# Antibody variants against a Fis family transcriptional regulator

The target is a Fis family transcriptional regulator from Alteromonadaceae.

Target sequence: MSEKKLIEALTAVCEWAKSESVGFEWLTHEGHWRRPEIIAVFKTEKQKSGALSTNWNQAFEHELDNVCSELKVHIKRVCYDSEQACSAQSNGNWERHLKRRAFH

Starting antibody Fv, each chain numbered sequentially: VH: QVQLVQSGAEVKKPGASVKVSCKASGYNNLLYYMHWVRQAPGQGLEWMGRIYVVLGIPKYAPRLQDRVTMTRDTSTSTVYMELSSLRSEDTAVYYCARVVVRGTGLEMYWGQGTTVTVSS VL: DVVMTQSPLSLPVTLGQPASISCKSSQSIVDKFGNTDLNWFQQRPGQSPRRLIYEVSRRDSGVPDRFSGSGSGTDFTLKISRVEAEDVGVYYCMQNLENIWTFGQGTRLEIK

Co-folded model of the target and the binder:
């Protein structure tokens, strides 16, 4: 299996998650592609908190697990963030924002 | 509205093959499994396998894995199930079924069924 | 391999009375997230199967509230609080661990 297949499948997860109208904007993966960390990004902190409080994140993580298990990829963890938080804490710079998360 | 429309009834001789199609319409995200289930006359439901449509990766029931092939064509939203080396006990109604995540729930849709008759 | 065993296999019921169907798995069907996707299906004569219940107790869309599911571990139950004539058919339990399906043998519900 290849990282190209993982990227294609994660794109489909992203399109599904956007279609759910919960404020989901995009996702990315970091680290080695066979043990990735998934960063799921919402537009606002309120939308992120709402999705988590209704357990929508469990449906999202289940869909990720389907993709990853079929490709024999082991997700290291799933982290949730927002454009609003990146704006407020890192001036909209996602590279800096994600490095800051890595020290927690 | 999601609908699953299967190909028409088939009559086959022992030793032949059959290929049943299942076309999805409506909401067409590729992030789903398509399952195949068959039911012989007067019998219960038997799972044959499934295909993960986004990846095109199948998994088959062990009893059938040597004779069943599942494929998909994403451009036409169609999934195929082919069963080879047919025997009289393969006479059944063949169903496709799709499971789609919506919100925190799971939506399930069934095709209308395809009757396959295997007779000498 | 998981085996799903239903009881009874034949269930005659008087209209308006409750009905109960048992389903037992040969081993745990709890996934890595702690979830149990135990399903119940109804198949009316001459029709495709229809899902009634998923995740042990969640009713599918359009399913009347007289249908309820319960259970945990390896023991599960479908209940119909008041059987109606339209409930005639065969009922199947099904487990969905790792997107692999296993059906029970079916329970034929008939009106006395």
């Amino acid at each position: 299996m290849s990282e190209k297949k993982l990227i294609e499948a994660l794109t489909a997860v992203c399109e599904w998650a956007k279609s759910e109208s919960v404020g989901f904007e995009w996702l990315t993966h970091e680290g080695h592609w066979r043990r990735p960390e998934i960063i799921a990004v919402f537009k606002t902190e309120k939308q992120k908190s709402g999705a988590l409080s209704t357990n929508w994140n469990q449906a999202f993580e289940h869909e990720l697990d389907n993709v990853c298990s079929e490709l024999k990829v082991h997700i290291k963890r799933v982290c949730y963030d927002s454009e609003q938080a990146c704006s407020a804490q890192s001036n909209g710079n996602w590279e800096r924002h994600l490095k800051r998360r890595a020290f927690h | 509205q999601v609908q699953l429309v299967q190909s028409g009834a088939e009559v086959k001789k022992p030793g032949a093959s059959v290929k049943v199609s299942c076309k999805a319409s409506g909401y067409n995200n590729l992030l789903y499994y398509m399952h195949w289930v068959r039911q012989a006359p007067g019998q219960g439901l038997e799972w044959m396998g499934r295909i993960y449509v986004v990846l095109g990766i199948p998994k088959y029931a062990p009893r059938l894995q040597d004779r069943v092939t599942m494929t998909r064509d994403t451009s036409t939203s169609t999934v195929y199930m082919e069963l080879s080396s047919l025997r009289s006990e393969d006479t059944a109604v063949y169903y496709c079924a799709r499971v789609v995540v919506r919100g925190t729930g799971l939506e399930m849709y069934w095709g209308q069924g395809t009757t396959v008759t295997v007779s000498s | 391999d998981v085996v799903m065993t239903q009881s009874p296999l034949s269930l005659p019921v008087t209209l308006g009375q409750p009905a109960s169907i048992s389903c037992k798995s040969s081993q745990s069907i709890v996934d890595k997230f702690g979830n149990t996707d135990l399903n119940w299906f109804q198949q009316r004569p001459g029709q495709s199967p229809r899902r009634l219940i998923y995740e042990v107790s969640r009713r599918d869309s359009g399913v009347p509230d007289r249908f309820s599911g319960s259970g945990s571990g390896t023991d599960f139950t479908l209940k119909i609080s008041r059987v109606e004539a339209e409930d005639v058919g065969v009922y199947y339990c099904m487990q969905n661990l790792e997107n692999i399906w296993t059906f029970g043998q079916g329970t034929r519900l008939e009106i006395k």

All structures and binding outcomes here are computed predictions, and none has been measured.

Variant 1. Heavy-chain Leu31Thr replaces a leucine lying against target Val13, Trp16 and Glu63. The result is predicted to bind far more loosely than the reference, the best design so far and at present the starting antibody. Thr31 touches target Ala12 and Val13 and hydrogen-bonds to Glu63, which probably does not repay the lost packing on Trp16.

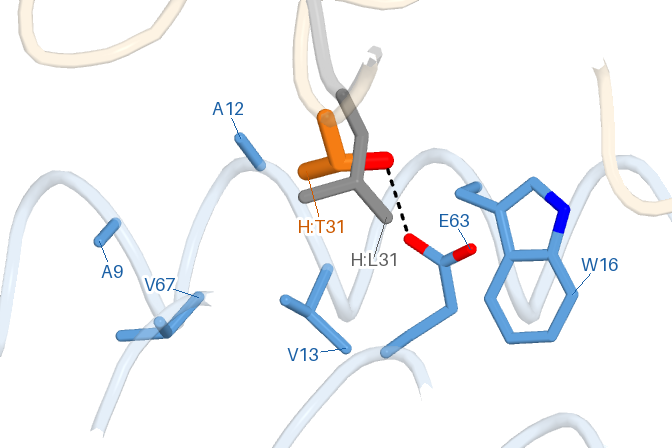
Heavy-chain Leu31Thr beside target Val13, Trp16 and Glu63, with the old side chain gray, the new one orange and target residues blue. The close-ups each come from a single predicted structure, whose polar contacts are dashed; the discussion ignores those that don't recur across predictions.

Variant 2. Heavy-chain Asn29Asp/light-chain Phe33Tyr changes an asparagine resting on target Trp16 and a ring against target His62 and Asp65. The predicted effect on binding is strongly unfavorable. No reliable pose emerges. An added negative charge may suit this acidic surface poorly, but neither edit can be blamed alone.

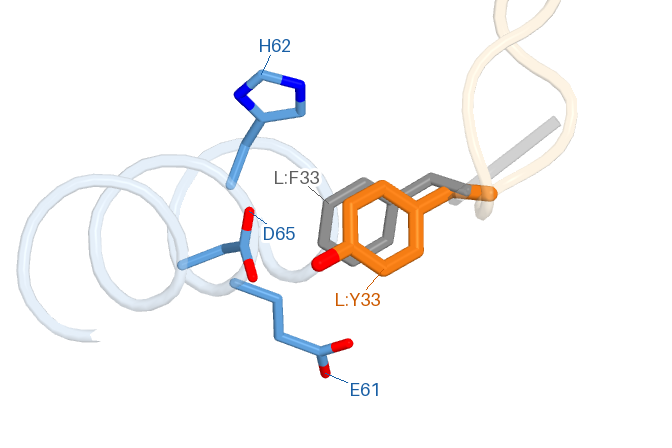
Light-chain Phe33Tyr, overlaid on the reference pose, with target Glu61, His62 and Asp65.

Variant 3. Heavy-chain Ile57Trp enlarges a CDR-H2 residue that touches target Met1 and Glu70. This variant is modeled as a much worse binder than the reference. Trp57 keeps target Glu70 and exchanges Met1 for Leu71, a change that does not readily explain so large a loss.

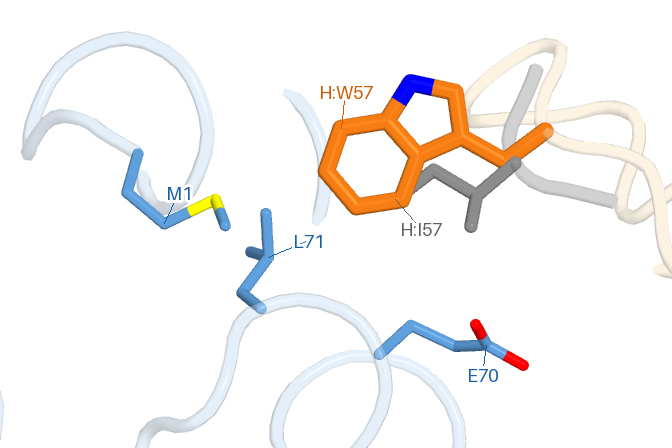
Heavy-chain Ile57Trp with target Met1, Glu70 and Leu71.

Variant 4. Heavy-chain Ile57Thr puts a smaller, polar residue at the same contact with target Met1 and Glu70. Given this edit, binding is expected to be greatly diminished. The antibody cannot be placed with confidence. Since tryptophan also fares badly, the position seems to prefer a medium-sized hydrophobic side chain.

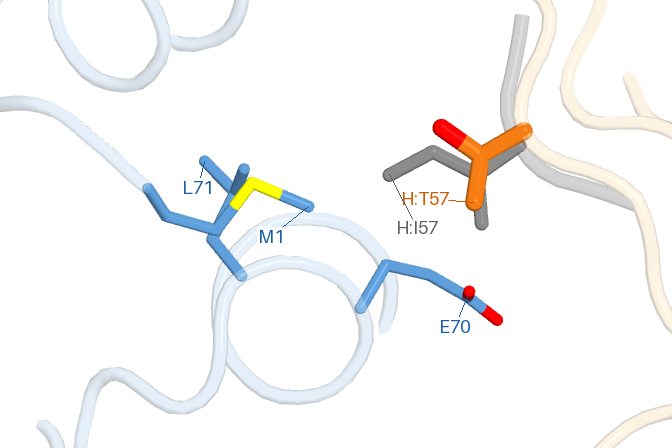
Heavy-chain Ile57Thr, overlaid on the reference pose, with target Met1, Glu70 and Leu71.

Variant 5. Heavy-chain Arg50Tyr/Thr104Ser replaces an arginine salt-bridged to target Glu70 and a threonine grazing target Thr54, Asn55 and Trp56. When the pair is modeled, the complex is about as stable as before, and the reference stands. Tyr50 packs against and hydrogen-bonds to target Glu70, perhaps partly replacing the salt bridge, while Ser104 stays peripheral.

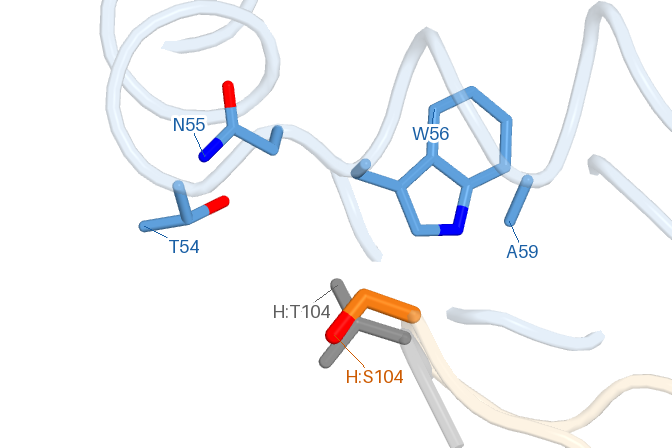
Heavy-chain Thr104Ser with target Thr54, Asn55, Trp56 and Ala59.

Variant 6. Heavy-chain Tyr33Phe/Gly103Met alters a tyrosine that lies on target Asn66 and hydrogen-bonds to Glu70, and a glycine whose backbone bonds to target Glu20. The resulting antibody is predicted to bind far more loosely than the reference. Its pose is uncertain. Loss of the tyrosine hydroxyl is a plausible cause, although the methionine may contribute.

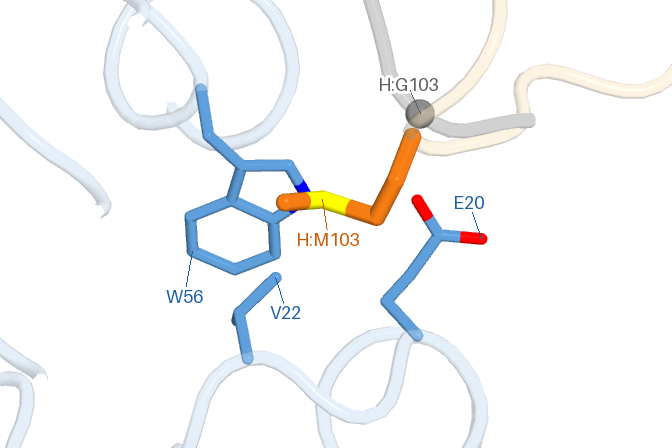
Heavy-chain Gly103Met, overlaid on the reference pose, with target Glu20, Val22 and Trp56.

Variant 7. Heavy-chain Leu31Ile/light-chain Phe33Thr reshapes the leucine on target Val13, Trp16 and Glu63 and removes the ring on target His62 and Asp65. The computed effect is highly unfavorable for binding. No dependable pose is found, and packing may suffer at either site or both.

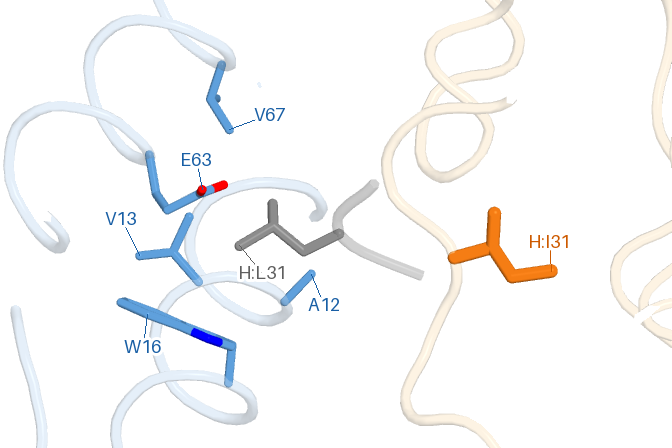
Heavy-chain Leu31Ile, overlaid on the reference pose, with target Val13, Trp16 and Glu63.

Variant 8. Heavy-chain Met108Leu changes a CDR-H3 residue with no consistent target contact. The variant is a better predicted binder than the reference and takes its place. Leu108 makes no consistent contact either, so the benefit may be indirect, perhaps through support of the loop.

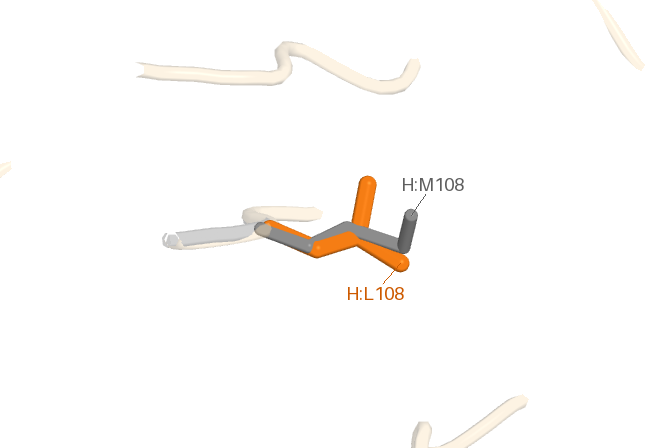
Heavy-chain Met108Leu, with no target residue near enough to draw.

Variant 9. Heavy-chain Asn29Arg/Leu55Val replaces an asparagine that now only brushes target Ala12, Glu15 and Trp16, and a leucine against target Ala9 and Leu71. Given these edits, binding is expected to diminish. Arg29 rests on target Trp16, while Val55 keeps Leu71 but loses Ala9. Valine's shorter reach may be responsible, though the edits are not tested separately.

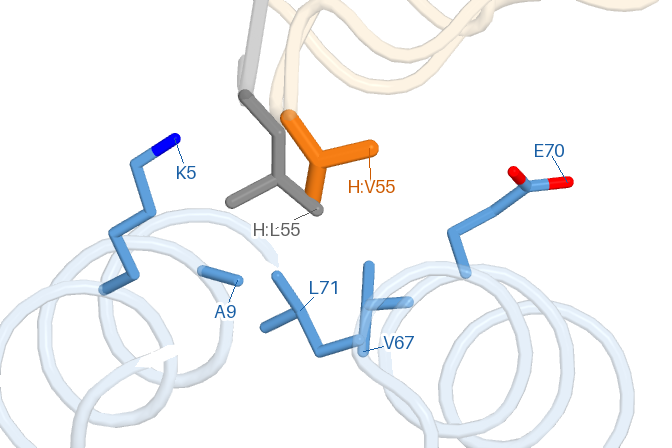
Heavy-chain Leu55Val with target Ala9, Glu70 and Leu71.

Variant 10. Heavy-chain Asn28Thr/Gly103Ser changes an asparagine without lasting target contact and the glycine whose backbone bonds to target Glu20. When they are modeled, the complex is stabilized, and both edits join the reference. Thr28 forms no lasting contact, Ser103 keeps the backbone bond, and light-chain Phe33 gains contact with target Glu61. These changes do not reveal which edit helps.

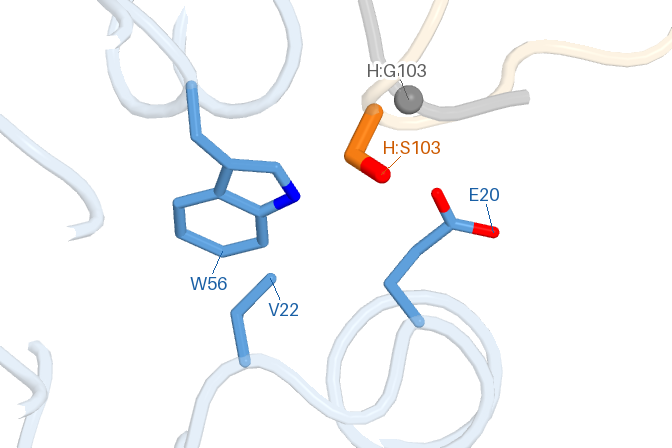
Heavy-chain Gly103Ser with target Glu20, Val22 and Trp56.

Variant 11. Heavy-chain Arg50Tyr, now alone, replaces the arginine paired with target Glu70. The result is a looser predicted binder than the reference. Tyr50 again packs against and hydrogen-bonds to that glutamate, apparently an incomplete substitute for charge pairing. In variant 5, the accompanying edit or the different background may have masked the cost.

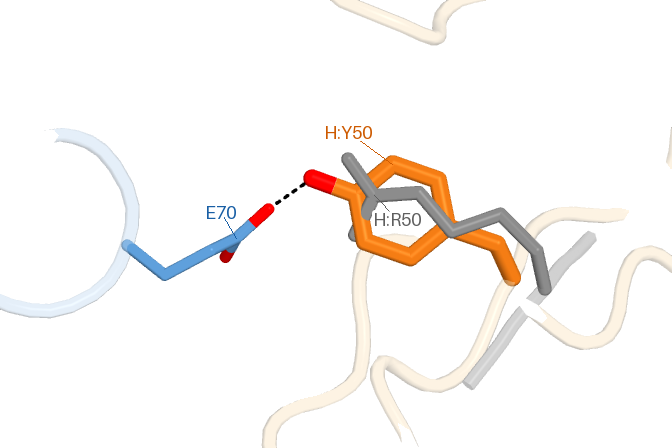
Heavy-chain Arg50Tyr with target Glu70.

Variant 12. Heavy-chain Tyr33Trp enlarges the CDR-H1 ring that lies on target Asn66 and hydrogen-bonds to Glu70. The predicted effect is strongly unfavorable for binding. Trp33 retains the packing but loses the bond, the pose shifts, and contacts elsewhere with target Ala9, Ala12 and Glu61 disappear. The indole probably cannot fit without displacing the antibody.

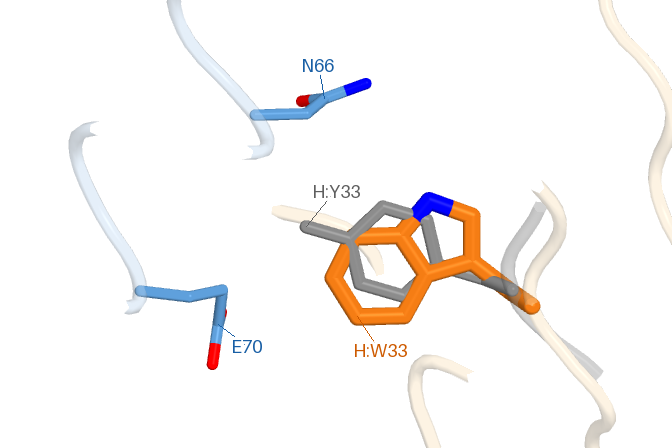
Heavy-chain Tyr33Trp with target Asn66 and Glu70.

Variant 13. Heavy-chain Leu31Ile, by itself, moves the branch point of a side chain now touching target Ala12, Val13, Trp16 and Glu63. The variant is modeled as a worse binder than the reference. Ile31 keeps these contacts except Glu63. Isoleucine and threonine both branch close to the backbone, suggesting that leucine's shape matters as well as its hydrophobicity.

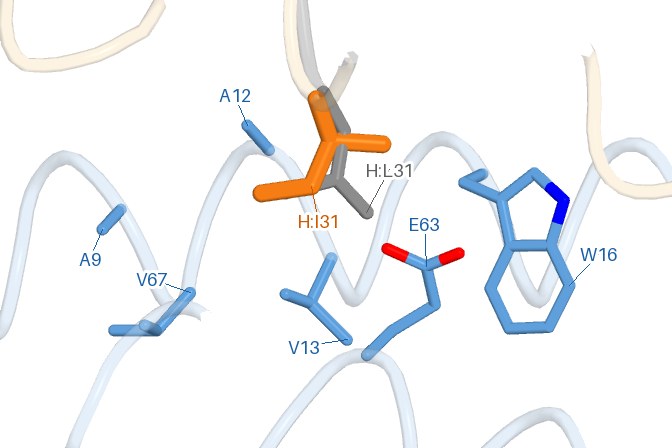
Heavy-chain Leu31Ile with target Ala12, Val13, Trp16 and Glu63.

Variant 14. Heavy-chain Tyr33Gln substitutes a flexible amide for the ring that engages target Asn66 and Glu70. Given this edit, greatly diminished binding is expected. Gln33 only grazes target Asn66 and makes no bond to Glu70. Taken with phenylalanine and tryptophan, this suggests that the site needs both tyrosine's ring and its hydroxyl.

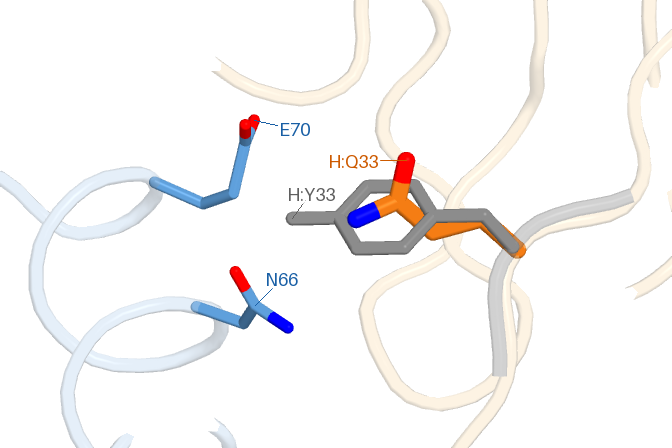
Heavy-chain Tyr33Gln with target Asn66 and Glu70.

Variant 15. Heavy-chain Val101Arg replaces a CDR-H3 valine that touches target Trp16 and Glu63 and bonds to Trp16 through its backbone. The modeled complex is stabilized, and the edit is carried forward. Arg101 keeps the backbone bond, lies along target Ala59, His62 and Glu63, and forms a salt bridge with Glu63. Its reach and complementary charge probably outweigh the lost packing on Trp16.

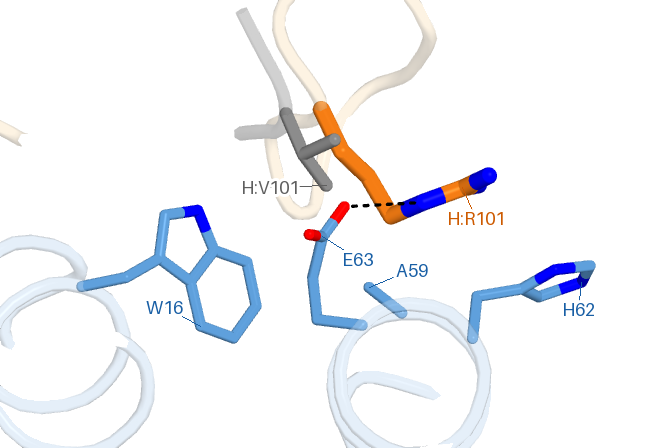
Heavy-chain Val101Arg with target Trp16, Ala59, His62 and Glu63.

Variant 16. Heavy-chain Ser103Tyr/light-chain Glu98Asn changes a serine now bonded to target Glu20 by both backbone and side chain, and a glutamate lacking consistent target contact. The result is predicted to bind about as tightly as the reference, which is retained. Tyr103 keeps the backbone bond and trades the other for packing on target Trp56. Heavy-chain Arg102 gains a salt bridge to target Glu20, while heavy-chain Asn29 leaves Trp16, so gains and losses may cancel.

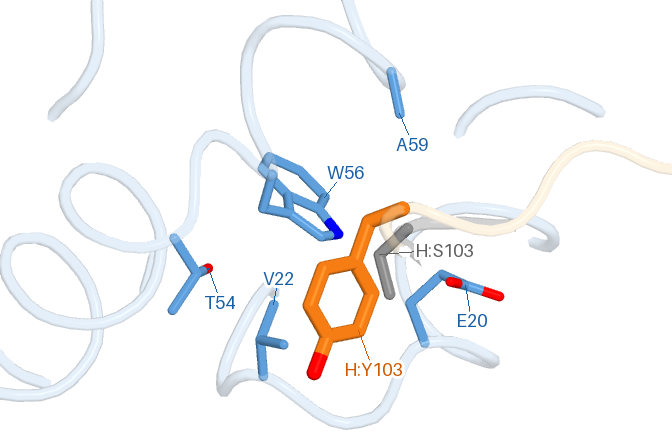
Heavy-chain Ser103Tyr with target Glu20, Val22 and Trp56.

The best design overall is variant 15, which carries heavy-chain Asn28Thr/Val101Arg/Gly103Ser/Met108Leu and is predicted to bind far better than the starting antibody.

Final sequence: VH: QVQLVQSGAEVKKPGASVKVSCKASGYTNLLYYMHWVRQAPGQGLEWMGRIYVVLGIPKYAPRLQDRVTMTRDTSTSTVYMELSSLRSEDTAVYYCARVVRRSTGLELYWGQGTTVTVSS VL: DVVMTQSPLSLPVTLGQPASISCKSSQSIVDKFGNTDLNWFQQRPGQSPRRLIYEVSRRDSGVPDRFSGSGSGTDFTLKISRVEAEDVGVYYCMQNLENIWTFGQGTRLEIK

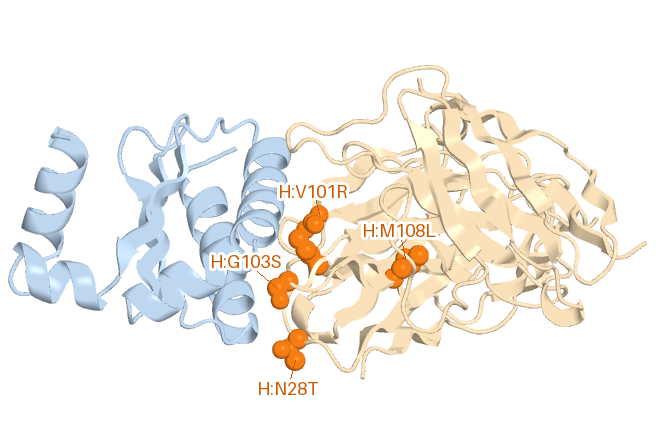
The final complex, with the target pale blue, the antibody pale orange and side chains that differ from the start as orange spheres.

The predictions favor a binder that meets this target's acidic helical surface with positive charges and hydrogen-bond donors. On the heavy chain, these are Arg50 and Tyr33 for target Glu70, and Arg101 for target Glu63. The backbone of heavy-chain position 103 bonds to target Glu20, with some apparent freedom in the side chain. Light-chain Lys32 pairs with target Asp65, although it is never varied.

They also favor closely fitted nonpolar side chains: heavy-chain Leu31 on target Val13 and Trp16, and heavy-chain Ile57 against target Glu70. Paired edits lend weaker support to heavy-chain Leu55 on target Ala9 and Leu71, and to light-chain Phe33 on target His62 and Asp65. Away from the contacts, leucine is preferred to methionine at heavy-chain 108. The heavy-chain changes they disfavor are branching near the backbone at 31, replacing the tyrosine at 33, removing the charge at 50, and placing a bulky or small polar residue at 57.